# Editing a helical minibinder against a Lentinula BTB domain-containing protein

A phenylalanine near the end of the target chain lies against both helices of the starting binder, marking one end of a largely hydrophobic, helical site. The target is a BTB domain-containing protein from Lentinula, and the binder has 69 residues. All structures and binding outcomes here are computed, not measured.

Target sequence: MPNNTFSPQNLLKPHPRFYFADGGLTIQVSFCCSLCFSSTDTNRFNILQVTDTLYKIHSVFIQQHAPRLPPSTQHGTAAARYGTSSHLQLYGVEPSQFDLVLSLFYPKSLLKHEPESVYEWLDVLHVSCTLHMPEIFSLAVFQLTLLASPVQKIEWGHRYNVKKWLVPAFMELVGRMEDINLEEKKKIGERGATMIQSLRQEMKGRVESFVVSGDV

Starting binder: MSAAEIASLMSFVLDIAFNQFYASVRRARYVNGDDDGDDSDLSDEELDELRRQPRRIIKRAIRIASEYA

Predicted structure:
Amino acid sequence: MPNNTFSPQNLLKPHPRFYFADGGLTIQVSFCCSLCFSSTDTNRFNILQVTDTLYKIHSVFIQQHAPRLPPSTQHGTAAARYGTSSHLQLYGVEPSQFDLVLSLFYPKSLLKHEPESVYEWLDVLHVSCTLHMPEIFSLAVFQLTLLASPVQKIEWGHRYNVKKWLVPAFMELVGRMEDINLEEKKKIGERGATMIQSLRQEMKGRVESFVVSGDV
Amino acid sequence: MSAAEIASLMSFVLDIAFNQFYASVRRARYVNGDDDGDDSDLSDEELDELRRQPRRIIKRAIRIASEYA
Repeated sequence: MPNNTFSPQNLLKPHPRFYFADGGLTIQVSFCCSLCFSSTDTNRFNILQVTDTLYKIHSVFIQQHAPRLPPSTQHGTAAARYGTSSHLQLYGVEPSQFDLVLSLFYPKSLLKHEPESVYEWLDVLHVSCTLHMPEIFSLAVFQLTLLASPVQKIEWGHRYNVKKWLVPAFMELVGRMEDINLEEKKKIGERGATMIQSLRQEMKGRVESFVVSGDV
Repeated sequence: MSAAEIASLMSFVLDIAFNQFYASVRRARYVNGDDDGDDSDLSDEELDELRRQPRRIIKRAIRIASEYA
């Protein structure tokens, strides 16, 4: 017997839902899972299990929503490459995040989106930012505008450049009764927390001045 | 952002800031005096000043948000 050659298939997992027989675009997304519950063998043989998830979908969704995505951008010769499946390796996203975006292309229900939590919509925001999907990005911004806290809007608005969140979120923190706590300061950053505290002090001073002068 | 979107955002922020400032003034007067809250009338001059205060805070917030990014 010559050799065994196909051990790598243990690391390649077809997606159970987003693998369509008539799909023309193959997508591969790496998943890196450390065995963080098992720290027994700390001698560099620690298990960082890497599993690639394989998707097979209809290319129209990538062509329509992620037009900048093709990594090669090369077009092959038309006759020589026409009729072959495309293959795409994604970077900077996780399979669980990508699944949420695919659920928008292949919904189980027409009545509501499958992403529901603030963190699921953050994953959609992340994928759409990373893969340059402006309509999906706008959808995630819309949903997060409704769901996210002021602190989350400041942190994620800075990270993902959603500038329209910043002033309303600052004003919500300026006007609330509670001071900025340590956990919130860590998320906003020292500079942001200092700015908000300055505005809170200015507002208190203006209220006090208005109340004192109200005898006129 | 479009001009319409900017105007809508500014209207939203002005409403938030006005309500916060007005509520703070009402609380401060209640704590400091025998005001029962809803029984005092504000003069036209007081109402005009009350509307001006949030705009100044919002202008600072916009400037700071621009520098924060």

Below, residues numbered up to 69 belong to the binder, and those from 154 upward to the target.

## Round 1: glutamate 49 to threonine, tyrosine 68 to tryptophan

On the binder's second helix, Glu49 touches that phenylalanine, Phe210, while Tyr68 sits among Ile154, His158, Phe170 and Gly192 and hydrogen-bonds to the Ile188 backbone. The variant should bind more tightly than the starting design, and it becomes the current lead.

Thr49 meets Val216, and Trp68 gives up the hydrogen bond but reaches Leu166 and Met195. The larger ring may fill this pocket better, although the pose shifts and neither edit is tested alone.

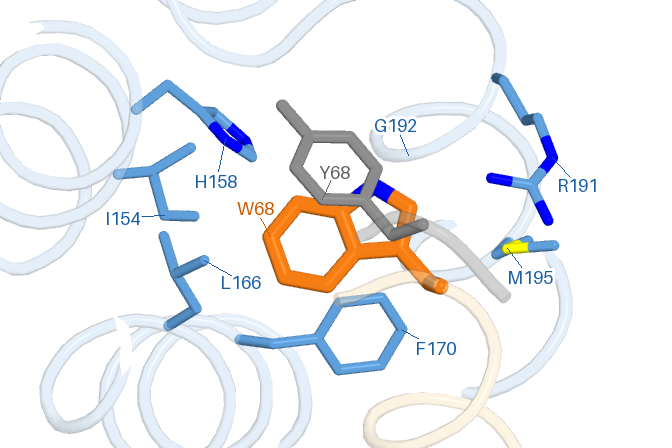
Tyrosine 68 to tryptophan near Ile154, Leu166, Phe170 and Met195, with the old side chain gray, the new orange and target residues blue. The close-ups each come from a single predicted structure, whose polar contacts are dashed; the description keeps to bonds found in a majority of the models.

## Round 2: isoleucine 62 to leucine

Ile62, on the second helix, now rests against the target's Met171. When leucine is introduced, predicted binding improves, and the edit is kept. The partner is unchanged, so leucine's different branching may simply suit the helix or the methionine better.

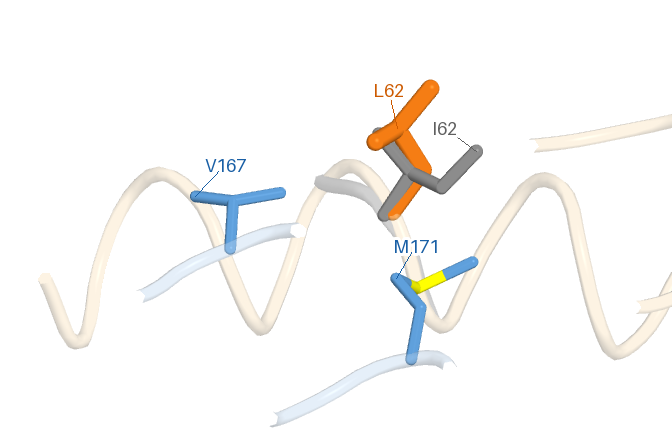
Isoleucine 62 to leucine beside target Val167 and Met171.

## Round 3: phenylalanine 21 to glutamate

Phe21, on the first helix, lies across Met203, Arg206 and Val207. The glutamate form performs far worse in the predictions and is discarded. No reliable complex emerges, plausibly because a carboxylate cannot replace a ring on this largely nonpolar patch.

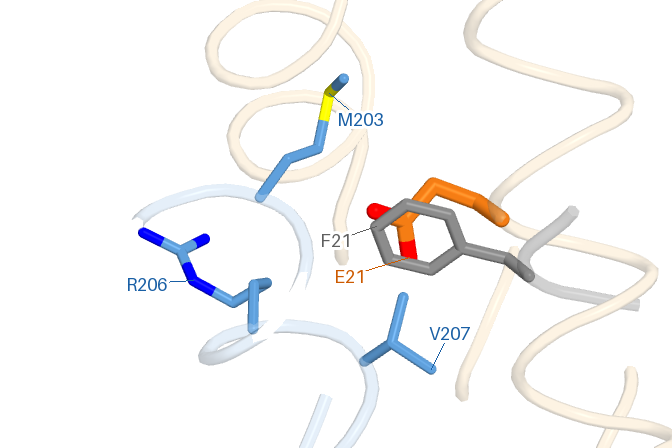
Phenylalanine 21 to glutamate, overlaid on the earlier pose by target Met203, Arg206 and Val207.

## Round 4: isoleucine 16 to leucine, alanine 61 to aspartate, alanine 65 to isoleucine

Ile16 grazes Gly175 and Arg176 from the first helix. On the second, Ala61 faces Met171 and Leu199, and Ala65 faces Val167 and Phe170. This variant should bind far less tightly than the current lead and is dropped. Its placement is uncertain; buried charge at 61 or crowding at 65 could be responsible.

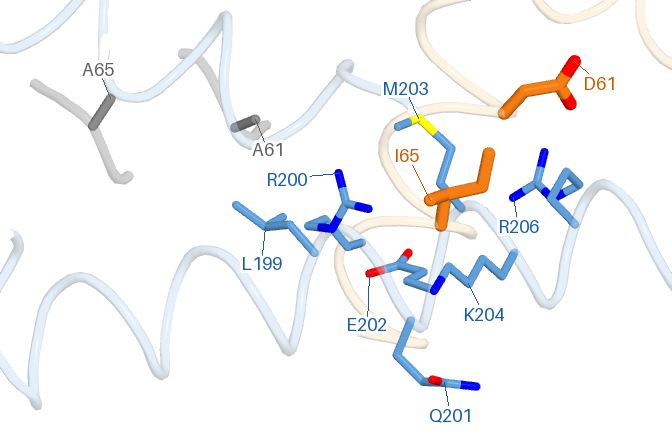
Alanine 61 to aspartate and alanine 65 to isoleucine, overlaid on the earlier pose with target Leu199, Glu202 and Met203.

## Round 5: arginine 56 to glutamate

Arg56, on the second helix, has no lasting contact in the current lead. With glutamate there, modelled binding improves, and the edit stays. Glu56 also lacks a steady partner, though the binder's Pro54 now meets Met203. Since Arg56 began near the target's Arg206, relief of charge repulsion is a possible explanation.

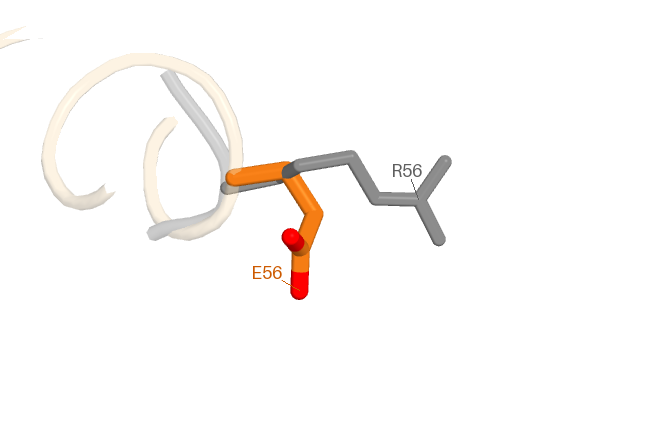
Arginine 56 to glutamate, with no target residue near enough to draw.

## Round 6: leucine 50 to phenylalanine, glutamine 53 to alanine, serine 66 to leucine

Along the second helix, Leu50 and Gln53 touch Phe210, Gln53 makes a backbone hydrogen bond with Arg206, and Ser66 brushes Val167. The edited form is predicted to perform far worse and is rejected.

Phe50 retains Phe210, Leu66 meets Val167, and Ala53 touches Val216 but lacks the hydrogen bond. That loss may matter, as may the added bulk, since contacts rearrange on both helices.

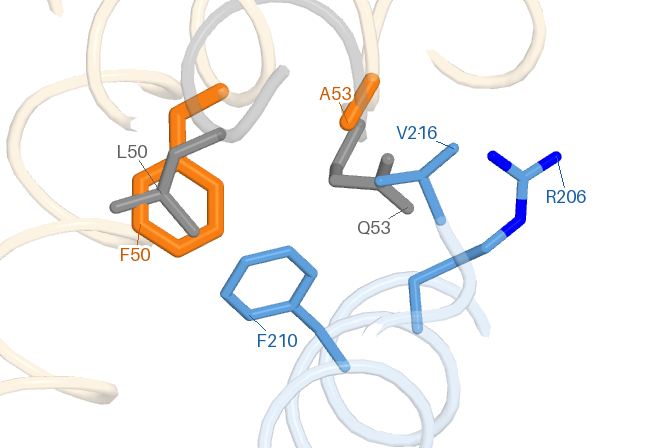
Glutamine 53 to alanine and leucine 50 to phenylalanine near target Arg206, Phe210 and Val216.

## Round 7: aspartate 34 to alanine, isoleucine 58 to leucine, isoleucine 64 to valine

Asp34 lies in a loop without a steady target partner. On the second helix, Ile58 touches Met203, and Ile64 touches Met195 and Leu199. The variant should bind more tightly, and all three edits are carried forward.

Ala34 remains unengaged, Leu58 switches to Met171, and Val64 adds Phe170. Better hydrophobic fit is plausible, but no single edit can be credited.

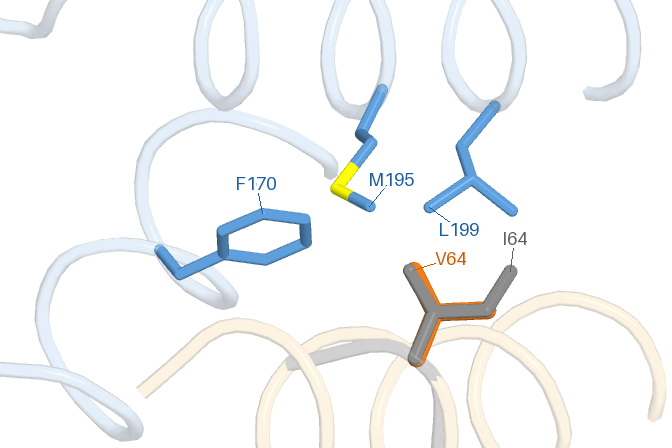
Isoleucine 64 to valine among target Phe170, Met195 and Leu199.

## Round 8: isoleucine 57 to valine

Ile57, midway along the second helix, contacts Glu202, Met203 and Arg206. Introducing valine leaves predicted binding essentially unchanged, so isoleucine stays. Valine reaches the same partners, suggesting that the extra methyl group contributes little.

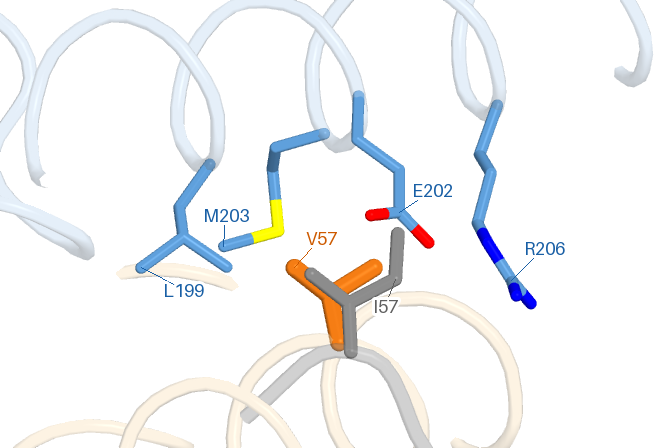
Isoleucine 57 to valine beside target Glu202, Met203 and Arg206.

## Round 9: methionine 10 to leucine

Met10, on the first helix, only skims Met171. The leucine form is modelled to perform worse than the current lead and is set aside. Its contact is equally faint, and the distant Gln53 loses Phe210; neither observation clearly explains the decline.

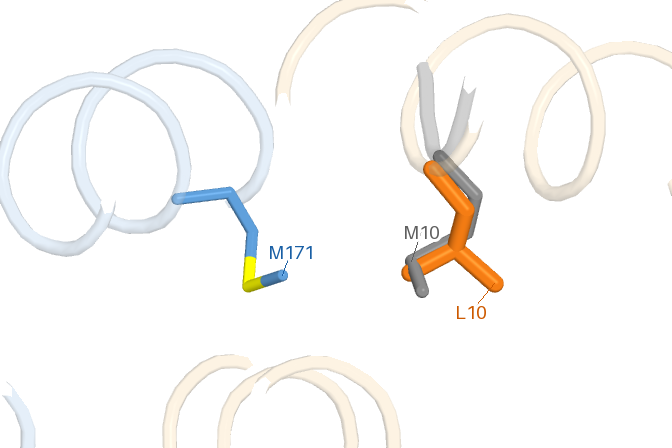
Methionine 10 to leucine near target Met171.

## Round 10: leucine 58 to methionine, leucine 62 to lysine

Both leucines lean on Met171. The variant should bind far less tightly, so they are retained. Both replacements still touch Met171, and Met58 adds Val174, while first-helix contacts rearrange. Lysine's charge in nonpolar surroundings is a likely cost, though it is not tested alone.

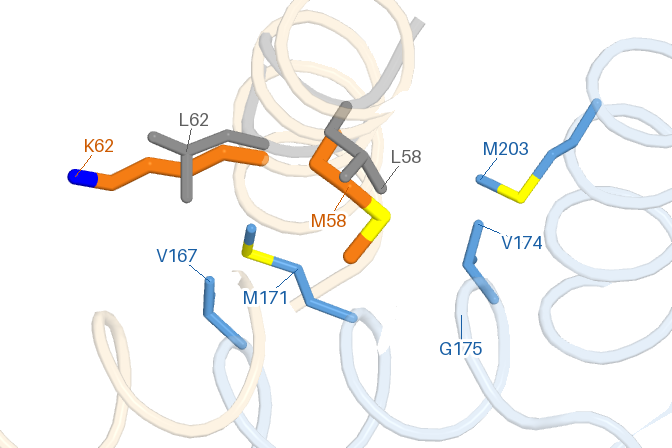
Leucine 58 to methionine and leucine 62 to lysine around target Met171 and Val174.

## Round 11: threonine 49 to aspartate, isoleucine 57 to valine, valine 64 to isoleucine

Thr49 touches Phe210 and Val216; Ile57 meets Glu202, Met203 and Arg206; Val64 meets Phe170, Met195 and Leu199. With these edits, computed binding is about the same, and the current lead stands.

Asp49 loses Val216, Ile64 loses Phe170 and Val57 keeps its partners. A new salt bridge between the binder's Glu56 and Arg206 may offset the losses.

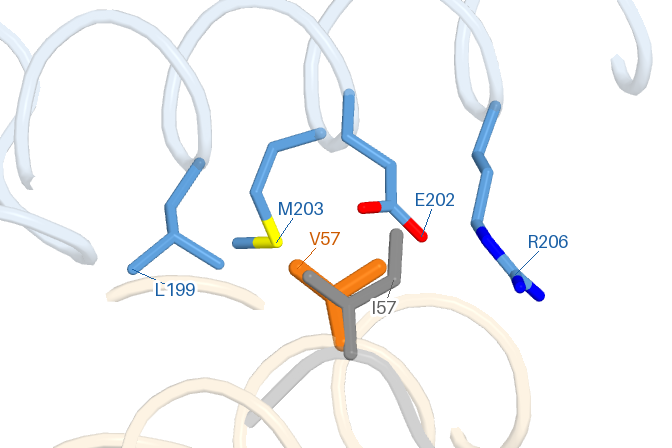
Isoleucine 57 to valine near target Leu199, Glu202, Met203 and Arg206.

## Round 12: phenylalanine 21 to arginine

Phe21 still covers Met203, Arg206 and Val207. The arginine form is expected to perform worse and is not kept. Arg21 holds Met203 and Val207 but loses the like-charged Arg206. Its long aliphatic stem may partly substitute for the ring, which would explain a milder penalty than glutamate's.

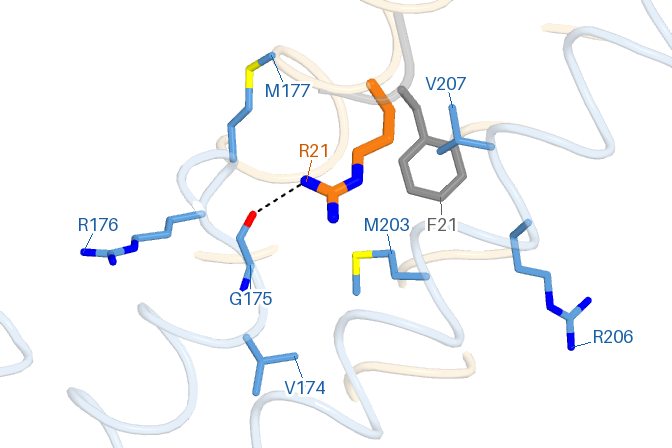
Phenylalanine 21 to arginine against target Met203, Arg206 and Val207.

## Round 13: arginine 29 to leucine, tryptophan 68 to aspartate

Arg29, on the first helix, has no stable contact, whereas Trp68 nestles among Ile154, His158, Leu166, Phe170, Gly192 and Met195. The variant should bind far more weakly and is discarded. No dependable pose is found, probably because aspartate leaves the pocket underfilled and brings charge into it, though the edits are not separated.

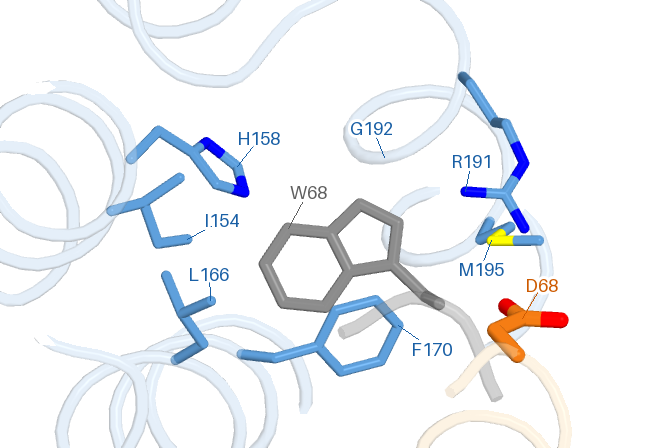
Tryptophan 68 to aspartate, overlaid on the earlier pose among target Ile154, His158, Phe170 and Met195.

## Round 14: isoleucine 57 to valine, arginine 60 to lysine

Ile57 lies against Glu202, Met203 and Arg206, and Arg60, one turn along, forms a salt bridge with Glu202. The two edits leave predicted binding much as it was, and neither is adopted. Val57 loses Glu202, but Lys60 preserves the bridge and touches Leu199, suggesting that either positive side chain serves.

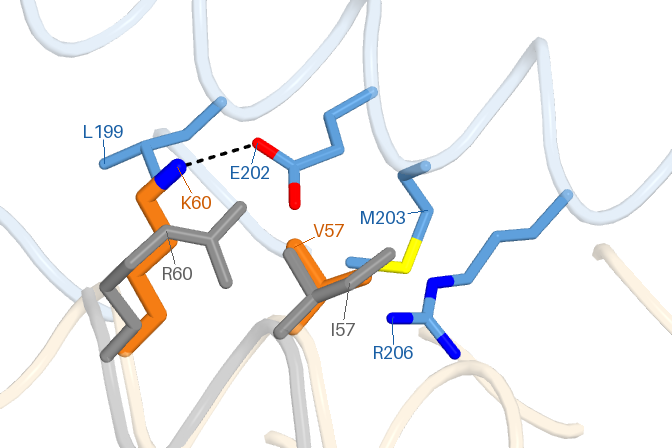
Isoleucine 57 to valine and arginine 60 to lysine near target Leu199, Glu202 and Arg206.

## Round 15: leucine 9 to isoleucine, arginine 60 to glutamine, alanine 61 to glycine

Leu9, on the first helix, touches Pro168 and Met171, Arg60 pairs with Glu202, and Ala61 faces Met171 and Leu199. This form performs far worse in the predictions and is dropped. It cannot be placed reliably; a lost salt bridge, a helix loosened by glycine and altered branching at 9 could each contribute.

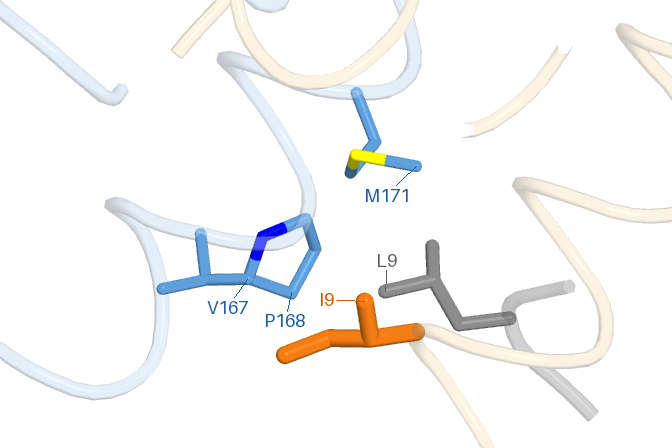
Leucine 9 to isoleucine, overlaid on the earlier pose by target Val167, Pro168 and Met171.

## Round 16: serine 24 to histidine, leucine 50 to methionine, valine 64 to serine

Ser24, on the first helix, lightly contacts Val207 and Val211, Leu50 touches Phe210, and Val64 meets Phe170, Met195 and Leu199. The variant should bind far less tightly, leaving the current lead in place. Without a trustworthy pose the cause is uncertain, but serine probably suits the nonpolar hollow at 64 poorly, and histidine may crowd 24.

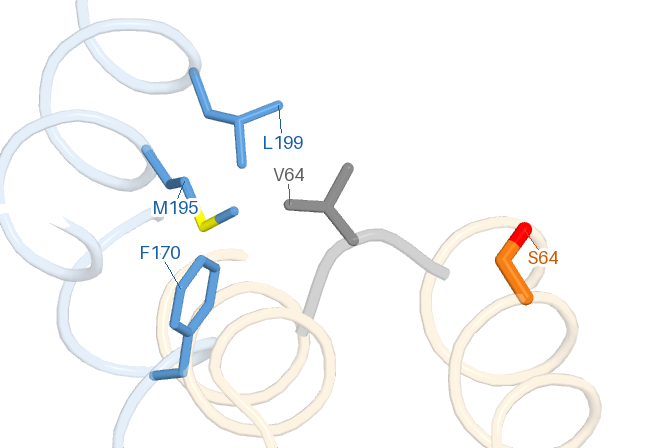
Valine 64 to serine, overlaid on the earlier pose among target Phe170, Met195 and Leu199.

## What the target wants from a binder

The best design comes from round 7 and is predicted to bind far better than the start. It carries Ala34, Thr49, Glu56, Leu58, Leu62, Val64 and Trp68.

Final binder: MSAAEIASLMSFVLDIAFNQFYASVRRARYVNGADDGDDSDLSDEELDTLRRQPREILKRALRVASEWA

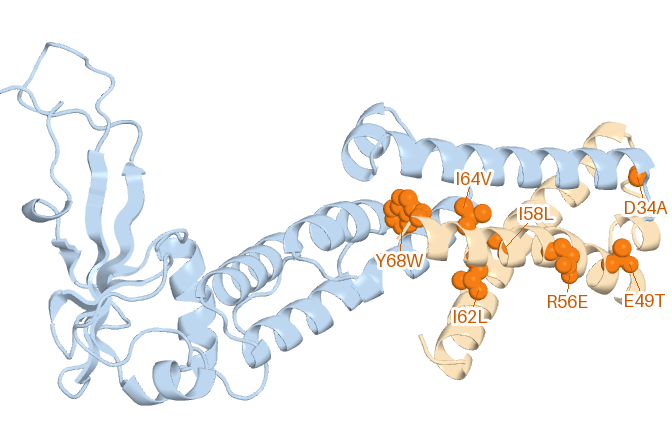
The final complex, with the target pale blue, the binder pale orange and side chains that differ from the start as orange spheres.

The predictions favor a hydrophobic face with two aromatic anchors: Phe21 over the target's Met203, Arg206 and Val207, and Trp68 in the pocket beside Phe170. Between them, leucines at 9, 58 and 62 gather around Met171, alanines fit at 61 and 65, and either valine or isoleucine appears acceptable at 57 and 64. Leu50 and Gln53 cover Phe210. Among charges, the predictions favor glutamate over arginine at 56 and accept arginine or lysine at 60, opposite Glu202.

The clearest things to avoid are charge at 21 and leucine in place of Met10. Combined edits also argue, less directly, against charge at 61, 62 or 68, serine at 64, glycine at 61 and added bulk at 65.